Editing a nanobody against a VapC family toxin, one variant at a time

The target is a type II toxin-antitoxin system VapC family toxin from Synechococcaceae.

Target sequence: MKLLLDSHVLLWWWCCPALLSSKVQALLQALDQPVVVSAATLWELSRAVENGELPELAPVVWELPQLVLDEGFAILAIHAQHSLLAGQWHTRGKHPQPDAADRCLLAQAQSEGLSLVSSDLALRGHGVPVIW

Starting nanobody, the first parent sequence, numbered sequentially along the chain: QVQLVESGGGLVQAGGSLRLSCGASGTFSDISIVGWYRQASGKQRELVASIFLRGIALYADSVKGRFTISRDNAKNTVYLQMNSLKPEDTAVYYCKARTFTYEGTYQYWGQGTQVTVSS

Predicted complex (target, then binder):
């Protein structure tokens, strides 16, 4: 089983691990299973810093990849197939609706055979295992 | 509700040191990030340093190597140790706490403490 973190999971791991479920905390502490962070998450965090939504990370925006690696996580690049699948992701009739970054994570998880780690209800019911 | 109180400001000669404190009323365990900001007269408020609950400390380039942020959870206090102070460090220093919840994020500001560095 290979784990793909939603953006809020990485942020909460750094900032407030108590918000993670006990199951997720144990998975991230043990690292018995590979844990990956999408480049889409790095994009989201970088944008949040630039927009002033998360200014506390501004000093390390360019070191975010190294902070991820220091946790023992890997970084998953976005390939062209991930982007195309995300763009074609069918969400009609599902609520709450996944946003563009969530669709990228769903596409990557499906394409690479990953289990998503997320508390976000919008990611459920899309044929990808969601752990929480 | 979180209330923050800064202390430790004052007048110091260039090259000197000060230690700022940010104490919180209520439980500090709910505070995910504490940041120190400063605002010099006529300038916009800028981030100086921040510290995460897991102890990751981050610094603006202008203070790297001179300032150290630390967190004492037992005392519900965050400190900013400021060494090798320069006149350009003169500003009002504010602490800010950020909390995360499932509904979103909340921010709380202190009242500020004046730091003046004489040449």
């Amino acid at each position: 089983m290979k784990l793909l973190l939603d953006s809020h999971v990485l942020l909460w791991w750094w900032c407030c691990p108590a918000l993670l479920s006990s199951k997720v905390q144990a998975l991230l502490q043990a690292l018995d299973q590979p844990v990956v962070v999408s480049a889409a998450t790095l994009w989201e965090l970088s944008r949040a810093v630039e927009n002033g939504e998360l200014p506390e990370l501004a000093p390390v925006v360019w070191e975010l990849p190294q902070l991820v690696l220091d946790e023992g996580f890997a970084i998953l690049a976005i390939h062209a197939q991930h982007s195309l699948l995300a763009g074609q992701w069918h969400t009609r009739g599902k609520h709450p609706q996944p946003d563009a970054a969530d669709r990228c994570l769903l596409a990557q998880a499906q394409s690479e055979g990953l289990s998503l780690v997320s508390s976000d209800l919008a990611l459920r019911g899309h044929g990808v295992p969601v752990i929480w | 509700q979180v209330q923050l109180v800064e202390s430790g400001g004052g007048l110091v000669q260039a090259g000197g040191s000060l230690r700022l404190s940010c104490g919180a009323s209520g439980t500090f365990s709910d505070i995910s990030i504490v940041g120190w900001y400063r605002q010099a007269s006529g300038k916009q408020r800028e981030l100086v340093a921040s510290i995460f609950l897991r102890g990751i400390a981050l610094y603006a380039d202008s203070v790297k190597g001179r300032f150290t942020i630390s967190r004492d959870n037992a005392k519900n206090t965050v400190y900013l140790q400021m060494n090798s102070l320069k006149p350009e460090d003169t500003a009002v220093y504010y602490c800010k706490a950020r909390t995360f919840t499932y509904e979103g994020t909340y921010q709380y500001w202190g009242q500020g403490t004046q730091v003046t560095v004489s040449s």

Everything reported here about structure, contacts or binding is a computed prediction, and nothing has been measured.

The first variant carries one edit in CDR2, p.Leu58His. It is predicted to be strongly damaging, so the parent sequence stays as it is. In the parent, the binder's Leu58 lies against Leu57, Pro59 and Val60 of the target, a small and wholly nonpolar patch. With histidine there, the modelling finds no dependable placement for the binder, so no new contacts can be read. A likely reason is polarity: histidine is more polar than leucine and suits such a greasy surface less well.

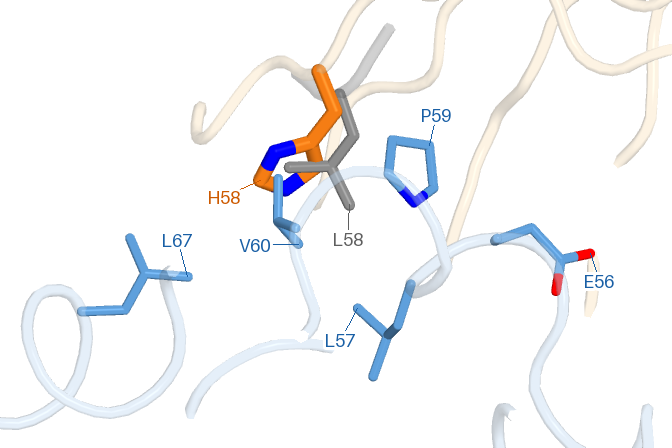
Close-up of p.Leu58His, with the old side chain in gray, the new one in orange and target residues including Leu57, Pro59 and Val60 in blue. Here and below, any dashes link polar atoms that lie close in one sampled model; the discussion ignores those that don't recur across predictions.

The next variant combines four edits: p.Ile33Leu + p.Leu53Phe + p.Arg98His + p.Tyr102Trp. Computed binding goes down by a large margin, and none of the four is kept. In the parent sequence, Ile33 in CDR1 rests on the target's Cys15 and Glu56, while Leu53 in CDR2 only grazes the stretch from Trp14 to Pro17. In CDR3, Arg98 forms a salt bridge with the target's Glu56 and hydrogen-bonds to the backbone of Glu53, and Tyr102 sits against Trp12 and Leu19. The variant has no reliable modelled pose, so the harm can't be assigned to one edit. The loss of arginine's full positive charge opposite Glu56 may contribute, since histidine is mostly uncharged at neutral pH.

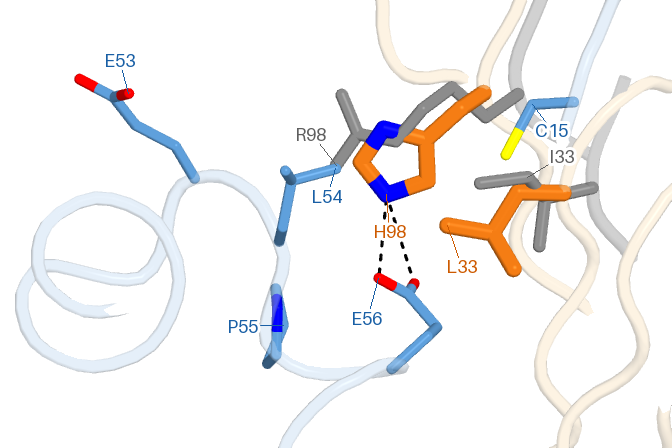
Close-up of p.Arg98His and p.Ile33Leu, with the target's Cys15, Glu53, Leu54, Pro55 and Glu56 drawn.

A single edit follows at the end of CDR2, p.Tyr59His. It is predicted to be tolerated: the variant ranks about level with the parent sequence, which is therefore retained. Tyr59 has only a marginal contact with the target's Pro59, and His59 has much the same. A side chain that contributes so little at the interface can probably change without much consequence.

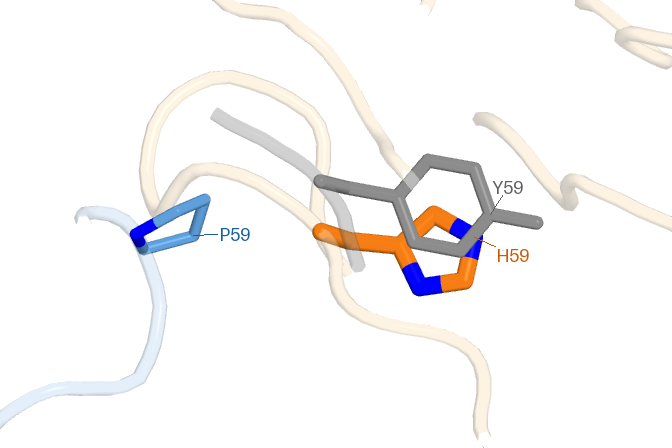
Close-up of p.Tyr59His, with the target's Pro59 drawn.

Four edits come together in the next variant: p.Ile33Thr + p.Phe52Tyr + p.Tyr59Phe + p.Lys96Glu. It is a far poorer predicted binder, and the parent sequence is unchanged. Phe52, in CDR2, normally lies against the target's Trp14, Cys15 and Leu57, and Lys96, in CDR3, forms a salt bridge with Glu56. The variant gives no trustworthy pose, so its own contacts are unknown. The edit at position 96 is the easiest to suspect, because it replaces a positive charge with a negative one facing the target's negative Glu56, and like charges repel. Even so, the other three edits are present too, and their shares can't be separated.

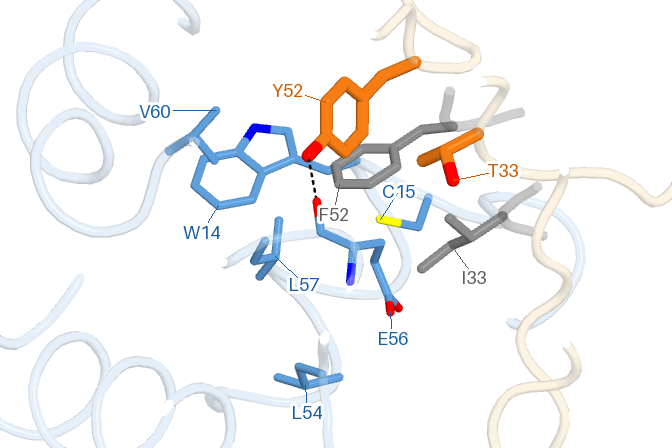
Close-up of p.Phe52Tyr and p.Ile33Thr, with target residues including Trp14, Cys15, Glu56 and Leu57 drawn.

The edit p.Thr105Val stands alone, near the end of CDR3. It is predicted to weaken binding, plainly though not drastically, and it isn't carried forward. Neither Thr105 nor Val105 makes a lasting contact with the target. The one recorded change is indirect: the binder's Arg98 no longer rests against the target's Leu54. That is a small loss, and the contacts don't really explain the result. Residues that never meet the target can still matter to a prediction.

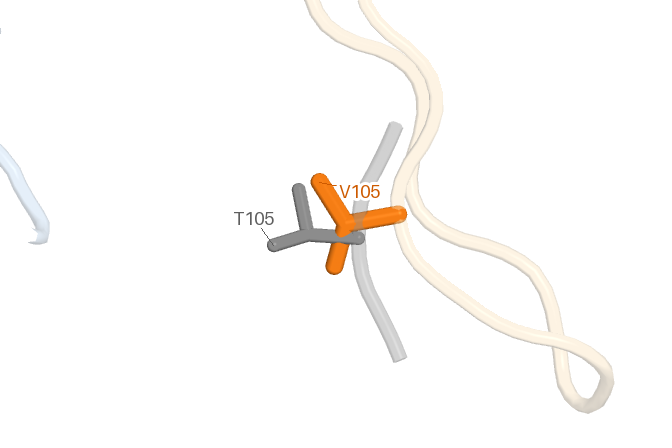
Close-up of p.Thr105Val, where no target residue is close enough to be drawn.

Another group of four spans all three CDRs: p.Ser32Glu + p.Phe52Met + p.Arg98Tyr + p.Thr101Leu. The variant ranks far worse, so all four edits are dropped. In the parent sequence, Ser32 touches the target's Cys15, Phe52 covers Trp14, Cys15 and Leu57, and Thr101 just reaches Trp12 and Leu19. Arg98 again provides the salt bridge to Glu56. No firm pose emerges for the variant, and the edits can't be judged one by one. One plausible factor is that tyrosine at position 98 is neutral and can't form that salt bridge.

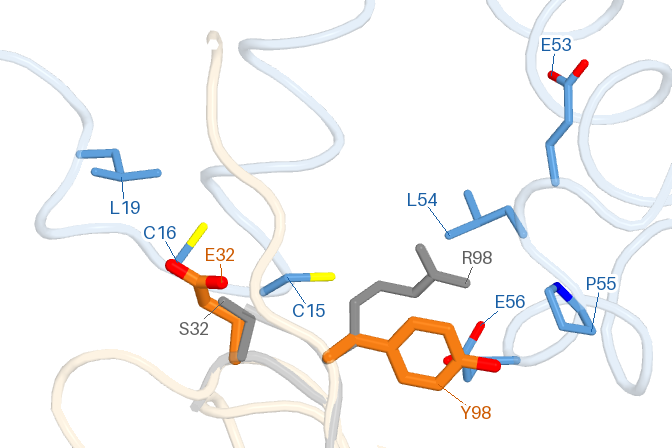
Close-up of p.Arg98Tyr and p.Ser32Glu, laid onto the earlier design's pose, with target residues including Cys15, Glu53, Leu54 and Glu56 drawn.

The following variant joins p.Tyr59His + p.Lys96Gln + p.Phe100Gln + p.Tyr102Met. It is predicted to be heavily damaging, and the parent sequence stands. Since p.Tyr59His is tolerated on its own, suspicion shifts to the three CDR3 edits, though the variant doesn't tell them apart. Phe100 nestles among the target's Leu11, Trp12, Cys15 and Cys16, and Tyr102 lies against Trp12 and Leu19 while hydrogen-bonding to the backbone of Leu19. The new contacts can't be read, because the pose is unreliable. Glutamine's polar side chain is probably a poor match for the largely nonpolar surroundings of position 100, while at position 96 it gives up a charge.

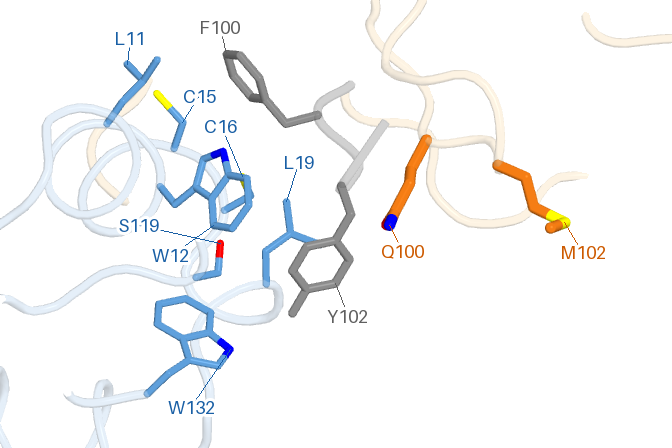
Close-up of p.Phe100Gln and p.Tyr102Met, laid onto the earlier design's pose, with target residues including Leu11, Trp12, Cys15 and Leu19 drawn.

Two edits make up the next variant, p.Leu58Arg + p.Phe100Trp. Again computed binding goes down sharply, and neither edit is adopted. Position 58 faces the nonpolar patch of Leu57, Pro59 and Val60 on the target, and position 100 faces Leu11, Trp12, Cys15 and Cys16. The model offers no secure placement to compare. Putting arginine's charge against a nonpolar patch is a likely cost, in keeping with the result for histidine at the same position. Whether the larger tryptophan at position 100 also does harm remains open.

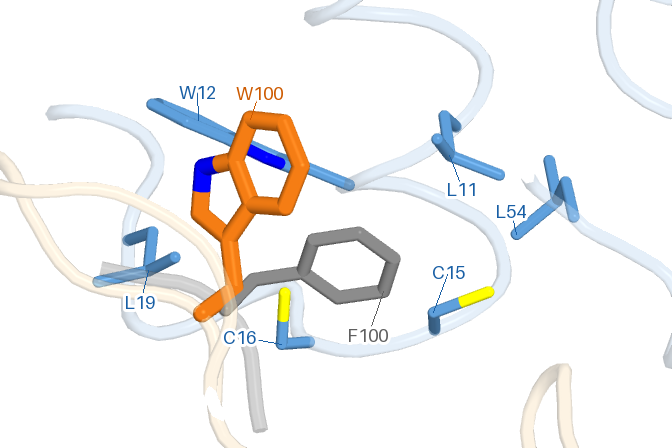
Close-up of p.Phe100Trp, laid onto the earlier design's pose, with target residues including Leu11, Trp12, Cys15 and Cys16 drawn.

Next comes p.Phe52Leu + p.Tyr102Arg, one edit in CDR2 and one in CDR3. The pair is predicted to be tolerated, with no real change in rank, so the parent sequence is kept. Leu52 still covers the target's Cys15 and Leu57 but gives up Trp14. Arg102 keeps only a faint touch on Leu19, losing Trp12 and the hydrogen bond to Leu19's backbone. Elsewhere, the binder's Ser32 gains a hydrogen bond to the backbone of Cys15, and Leu53 settles against Cys15. These gains may offset the losses, which would fit a result that hardly moves.

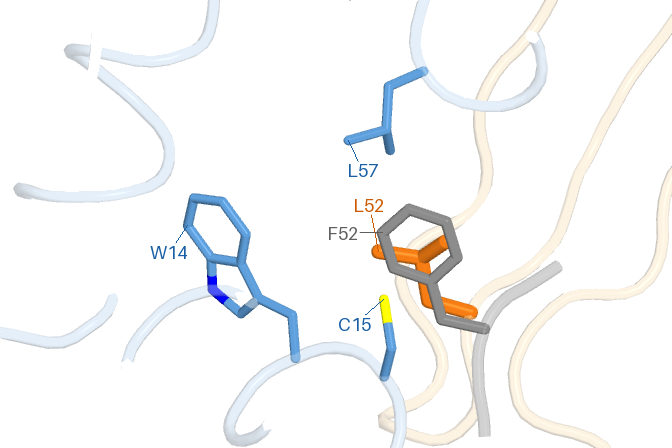
Close-up of p.Phe52Leu, with the target's Trp14, Cys15 and Leu57 drawn.

The variant p.Leu58Val + p.Tyr102His edits the same CDR3 position again, along with position 58. It is a better predicted binder, and both edits are carried forward in a new parent sequence. Val58 keeps its contact with the target's Pro59 and Val60 but no longer reaches Leu57. His102 still lies against Trp12 and Leu19, without the former hydrogen bond to Leu19's backbone. Ser32 and Leu53 make the same new contacts with Cys15 as in the previous variant, while Arg98 loses its contact with Leu54. Valine is smaller than leucine but just as nonpolar, which probably explains why this patch accepts it. The two edits arrive together, so neither can be given the credit.

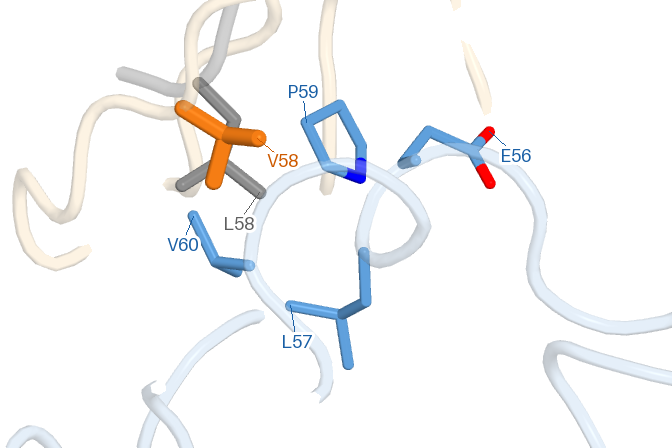
Close-up of p.Leu58Val, with the target's Glu56, Leu57, Pro59 and Val60 drawn.

On this new parent, four edits are combined: p.Ile33Val + p.Lys96Arg + p.Arg98Asn + p.Thr101Ile. Together they are predicted to weaken binding severely, and none is retained. This time contacts can be read, and the binder has shifted on the target. Arg96 keeps the salt bridge with Glu56 and adds contacts with Pro55 and Glu53, yet Asn98 does little more than brush Glu56. Val33 has no lasting contact, and Ile101 moves from the edge of Leu19 to the edge of the target's His8. Ser32 loses Cys15, Ile56 loses Trp14, and His102 trades Leu19 for Asp120. The loss of charge at position 98 may contribute, but the shifted pose prevents a clean assignment.

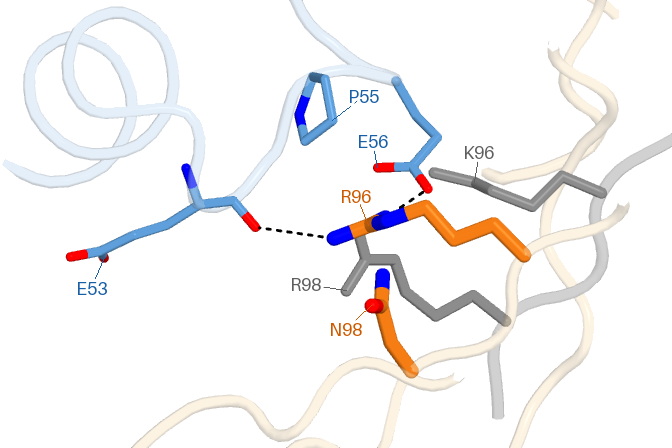
Close-up of p.Lys96Arg and p.Arg98Asn, with the target's Glu53, Pro55 and Glu56 drawn.

A lone CDR1 edit is next, p.Ile31Leu. The variant ranks better, and Leu31 joins the parent sequence. Neither the old nor the new side chain holds a lasting contact with the target, and the only listed change is a loss, that of His102 against Trp12. The contacts therefore leave this gain unexplained. Isoleucine and leucine are both nonpolar and equal in size, so the swap is a mild one.

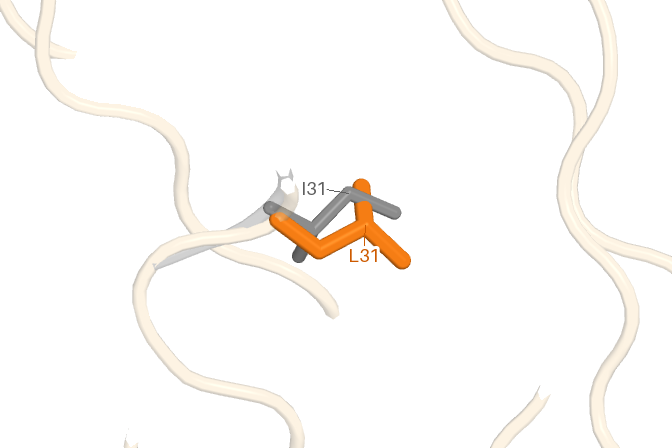
Close-up of p.Ile31Leu, where no target residue is close enough to be drawn.

Position 54, in CDR2, is then edited by itself: p.Arg54Ser. This is predicted to be damaging, to a plain degree, so Arg54 remains. In the parent sequence Arg54 lies against the target's Trp13, Trp14 and Pro17, forms a salt bridge with Glu71, and shares a backbone-to-backbone hydrogen bond with Trp14. Ser54 preserves that backbone bond, and its side chain adds another to Trp14's backbone, but Trp13, Pro17 and the salt bridge are lost. Serine is small and uncharged, which probably accounts for the drop. Nearby contacts of Phe52 and Phe100 also rearrange slightly.

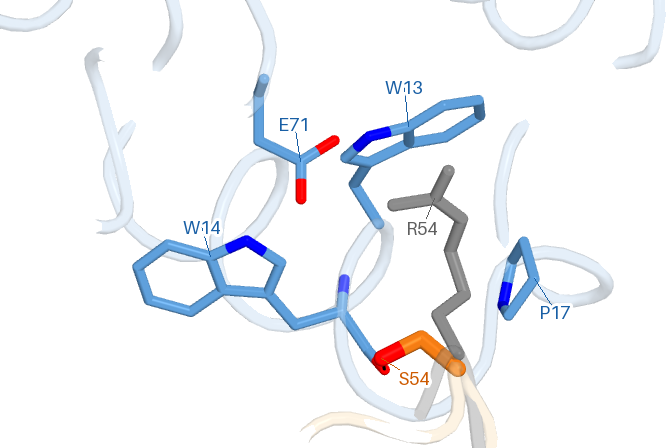
Close-up of p.Arg54Ser, with the target's Trp13, Trp14, Pro17 and Glu71 drawn.

The next variant makes four edits across CDR2 and CDR3: p.Ile56Leu + p.Arg98Lys + p.Phe100Tyr + p.Gly104Ser. They are jointly predicted to be advantageous, and all four enter the parent sequence. Leu56 keeps Trp14 and adds the target's Leu67. Lys98 retains everything Arg98 has here: the salt bridge and contact with Glu56, and the hydrogen bond to Glu53's backbone. Tyr100 stays against Cys15 and Cys16 and picks up Leu11, while His102 recovers Trp12. Position 104 has no lasting contact before or after. Lysine probably serves at position 98 because it keeps the positive charge, but no single edit can be credited with the gain.

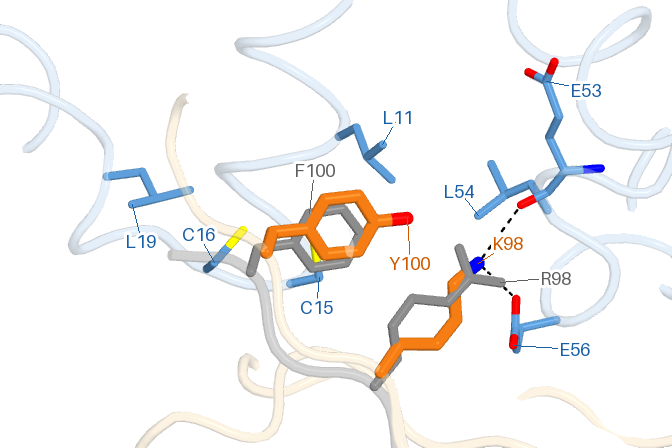
Close-up of p.Phe100Tyr and p.Arg98Lys, with target residues including Leu11, Cys15, Glu53 and Glu56 drawn.

Position 59 returns as a single edit, p.Tyr59Val. Predicted binding is essentially unchanged, and Tyr59 stays. Like tyrosine before it, valine has only a slight contact with the target's Pro59. Histidine gives the same result at this position, so the site appears to ask for little.

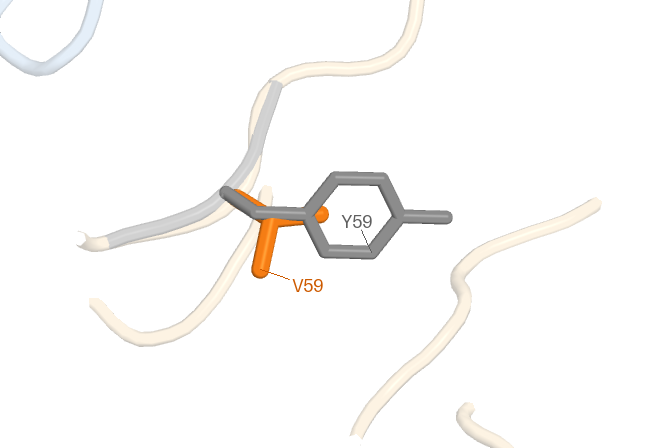
Close-up of p.Tyr59Val, where no target residue is close enough to be drawn.

The edit p.Gln107Ser, at the far end of CDR3, is also made alone. It is predicted to be tolerated, ranking level with the parent sequence, which keeps Gln107. Neither side chain has a lasting contact with the target, and no other contact is recorded as changing. A neutral outcome fits that picture.

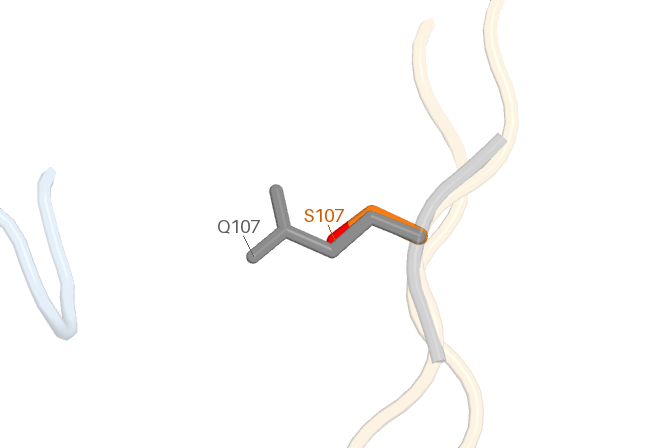
Close-up of p.Gln107Ser, where no target residue is close enough to be drawn.

Position 54 is edited once more, as p.Arg54Tyr. The variant is a poorer predicted binder, again by a plain margin, and Arg54 is kept. Tyr54 still lies against the target's Trp14 and keeps the backbone hydrogen bond there, but it loses Trp13 and Pro17. A hydrogen bond to Glu71 replaces the salt bridge. The binder's Tyr37 gains a hydrogen bond to Glu56, while Leu56 loses its contact with Trp14. Tyrosine is large and aromatic but uncharged, so the missing positive charge opposite Glu71 is a reasonable explanation, and one that fits serine as well.

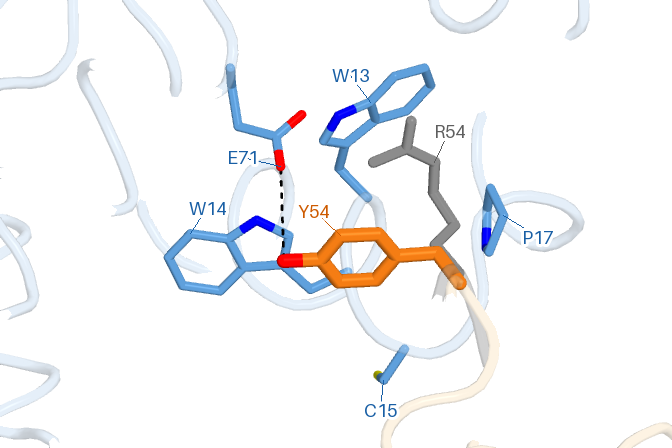
Close-up of p.Arg54Tyr, with target residues including Trp13, Trp14, Pro17 and Glu71 drawn.

The last variant joins p.Leu56Trp + p.Tyr59Ala + p.Lys96Tyr + p.Thr101Met. It ranks far worse, and the parent sequence stays in place. Trp56 holds Trp14 and Leu67 and even adds the target's Leu57, so more contact at that position doesn't rescue the design. Ala59 and Met101 touch the target only lightly. Tyr96 still lies against Glu56 but can't form the salt bridge, being neutral, and this may be part of the harm. The binder's Ser50 also loses its hydrogen bond to Glu56's backbone, and His102 loses Trp12.

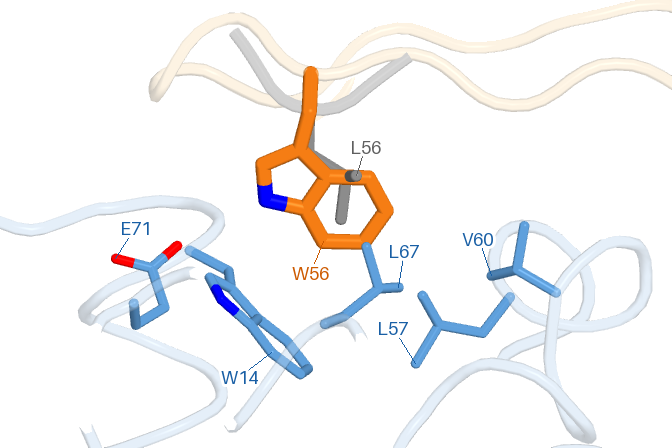
Close-up of p.Leu56Trp, with target residues including Trp14, Leu57, Leu67 and Glu71 drawn.

The best design is therefore the parent sequence that takes in p.Ile56Leu + p.Arg98Lys + p.Phe100Tyr + p.Gly104Ser. Added to the earlier p.Leu58Val + p.Tyr102His and p.Ile31Leu, these give seven edits in all, and the design ranks far better than the starting nanobody in the predictions.

Final sequence: QVQLVESGGGLVQAGGSLRLSCGASGTFSDLSIVGWYRQASGKQRELVASIFLRGLAVYADSVKGRFTISRDNAKNTVYLQMNSLKPEDTAVYYCKAKTYTHESTYQYWGQGTQVTVSS

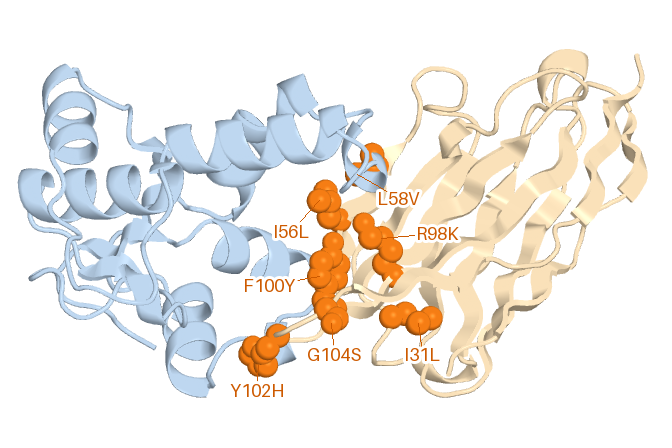
The whole final complex, with the target in pale blue, the binder in pale orange, and the side chains that differ from the start shown as orange spheres.

Taken together, the predictions favor a binder that meets this target's acidic residues with positive charge and its greasy surfaces with nonpolar or aromatic side chains. The clearest case is position 54, where arginine facing Glu71, Trp13, Trp14 and Pro17 outranks both serine and tyrosine in single edits. Positions 96 and 98 both face Glu56. Lysine at 96 and either arginine or lysine at 98 appear in the better designs, while every variant that removes a charge at either position ranks far worse, always with other edits present.

At position 58, the predictions favor a nonpolar side chain such as leucine or valine against Pro59 and Val60, and disfavor histidine and, less certainly, arginine. Position 100 suits phenylalanine or tyrosine beside Leu11, Cys15 and Cys16; glutamine and tryptophan appear there only in failing combinations. Leucine or isoleucine at 56 suits Trp14, and isoleucine at 33 is best left alone, since each variant that changes it does badly in company. Position 102 is more forgiving, and 59 accepts histidine or valine. Finally, positions 31 and 105 are a caution: both shift the predicted ranking without touching the target, so contacts alone don't account for everything.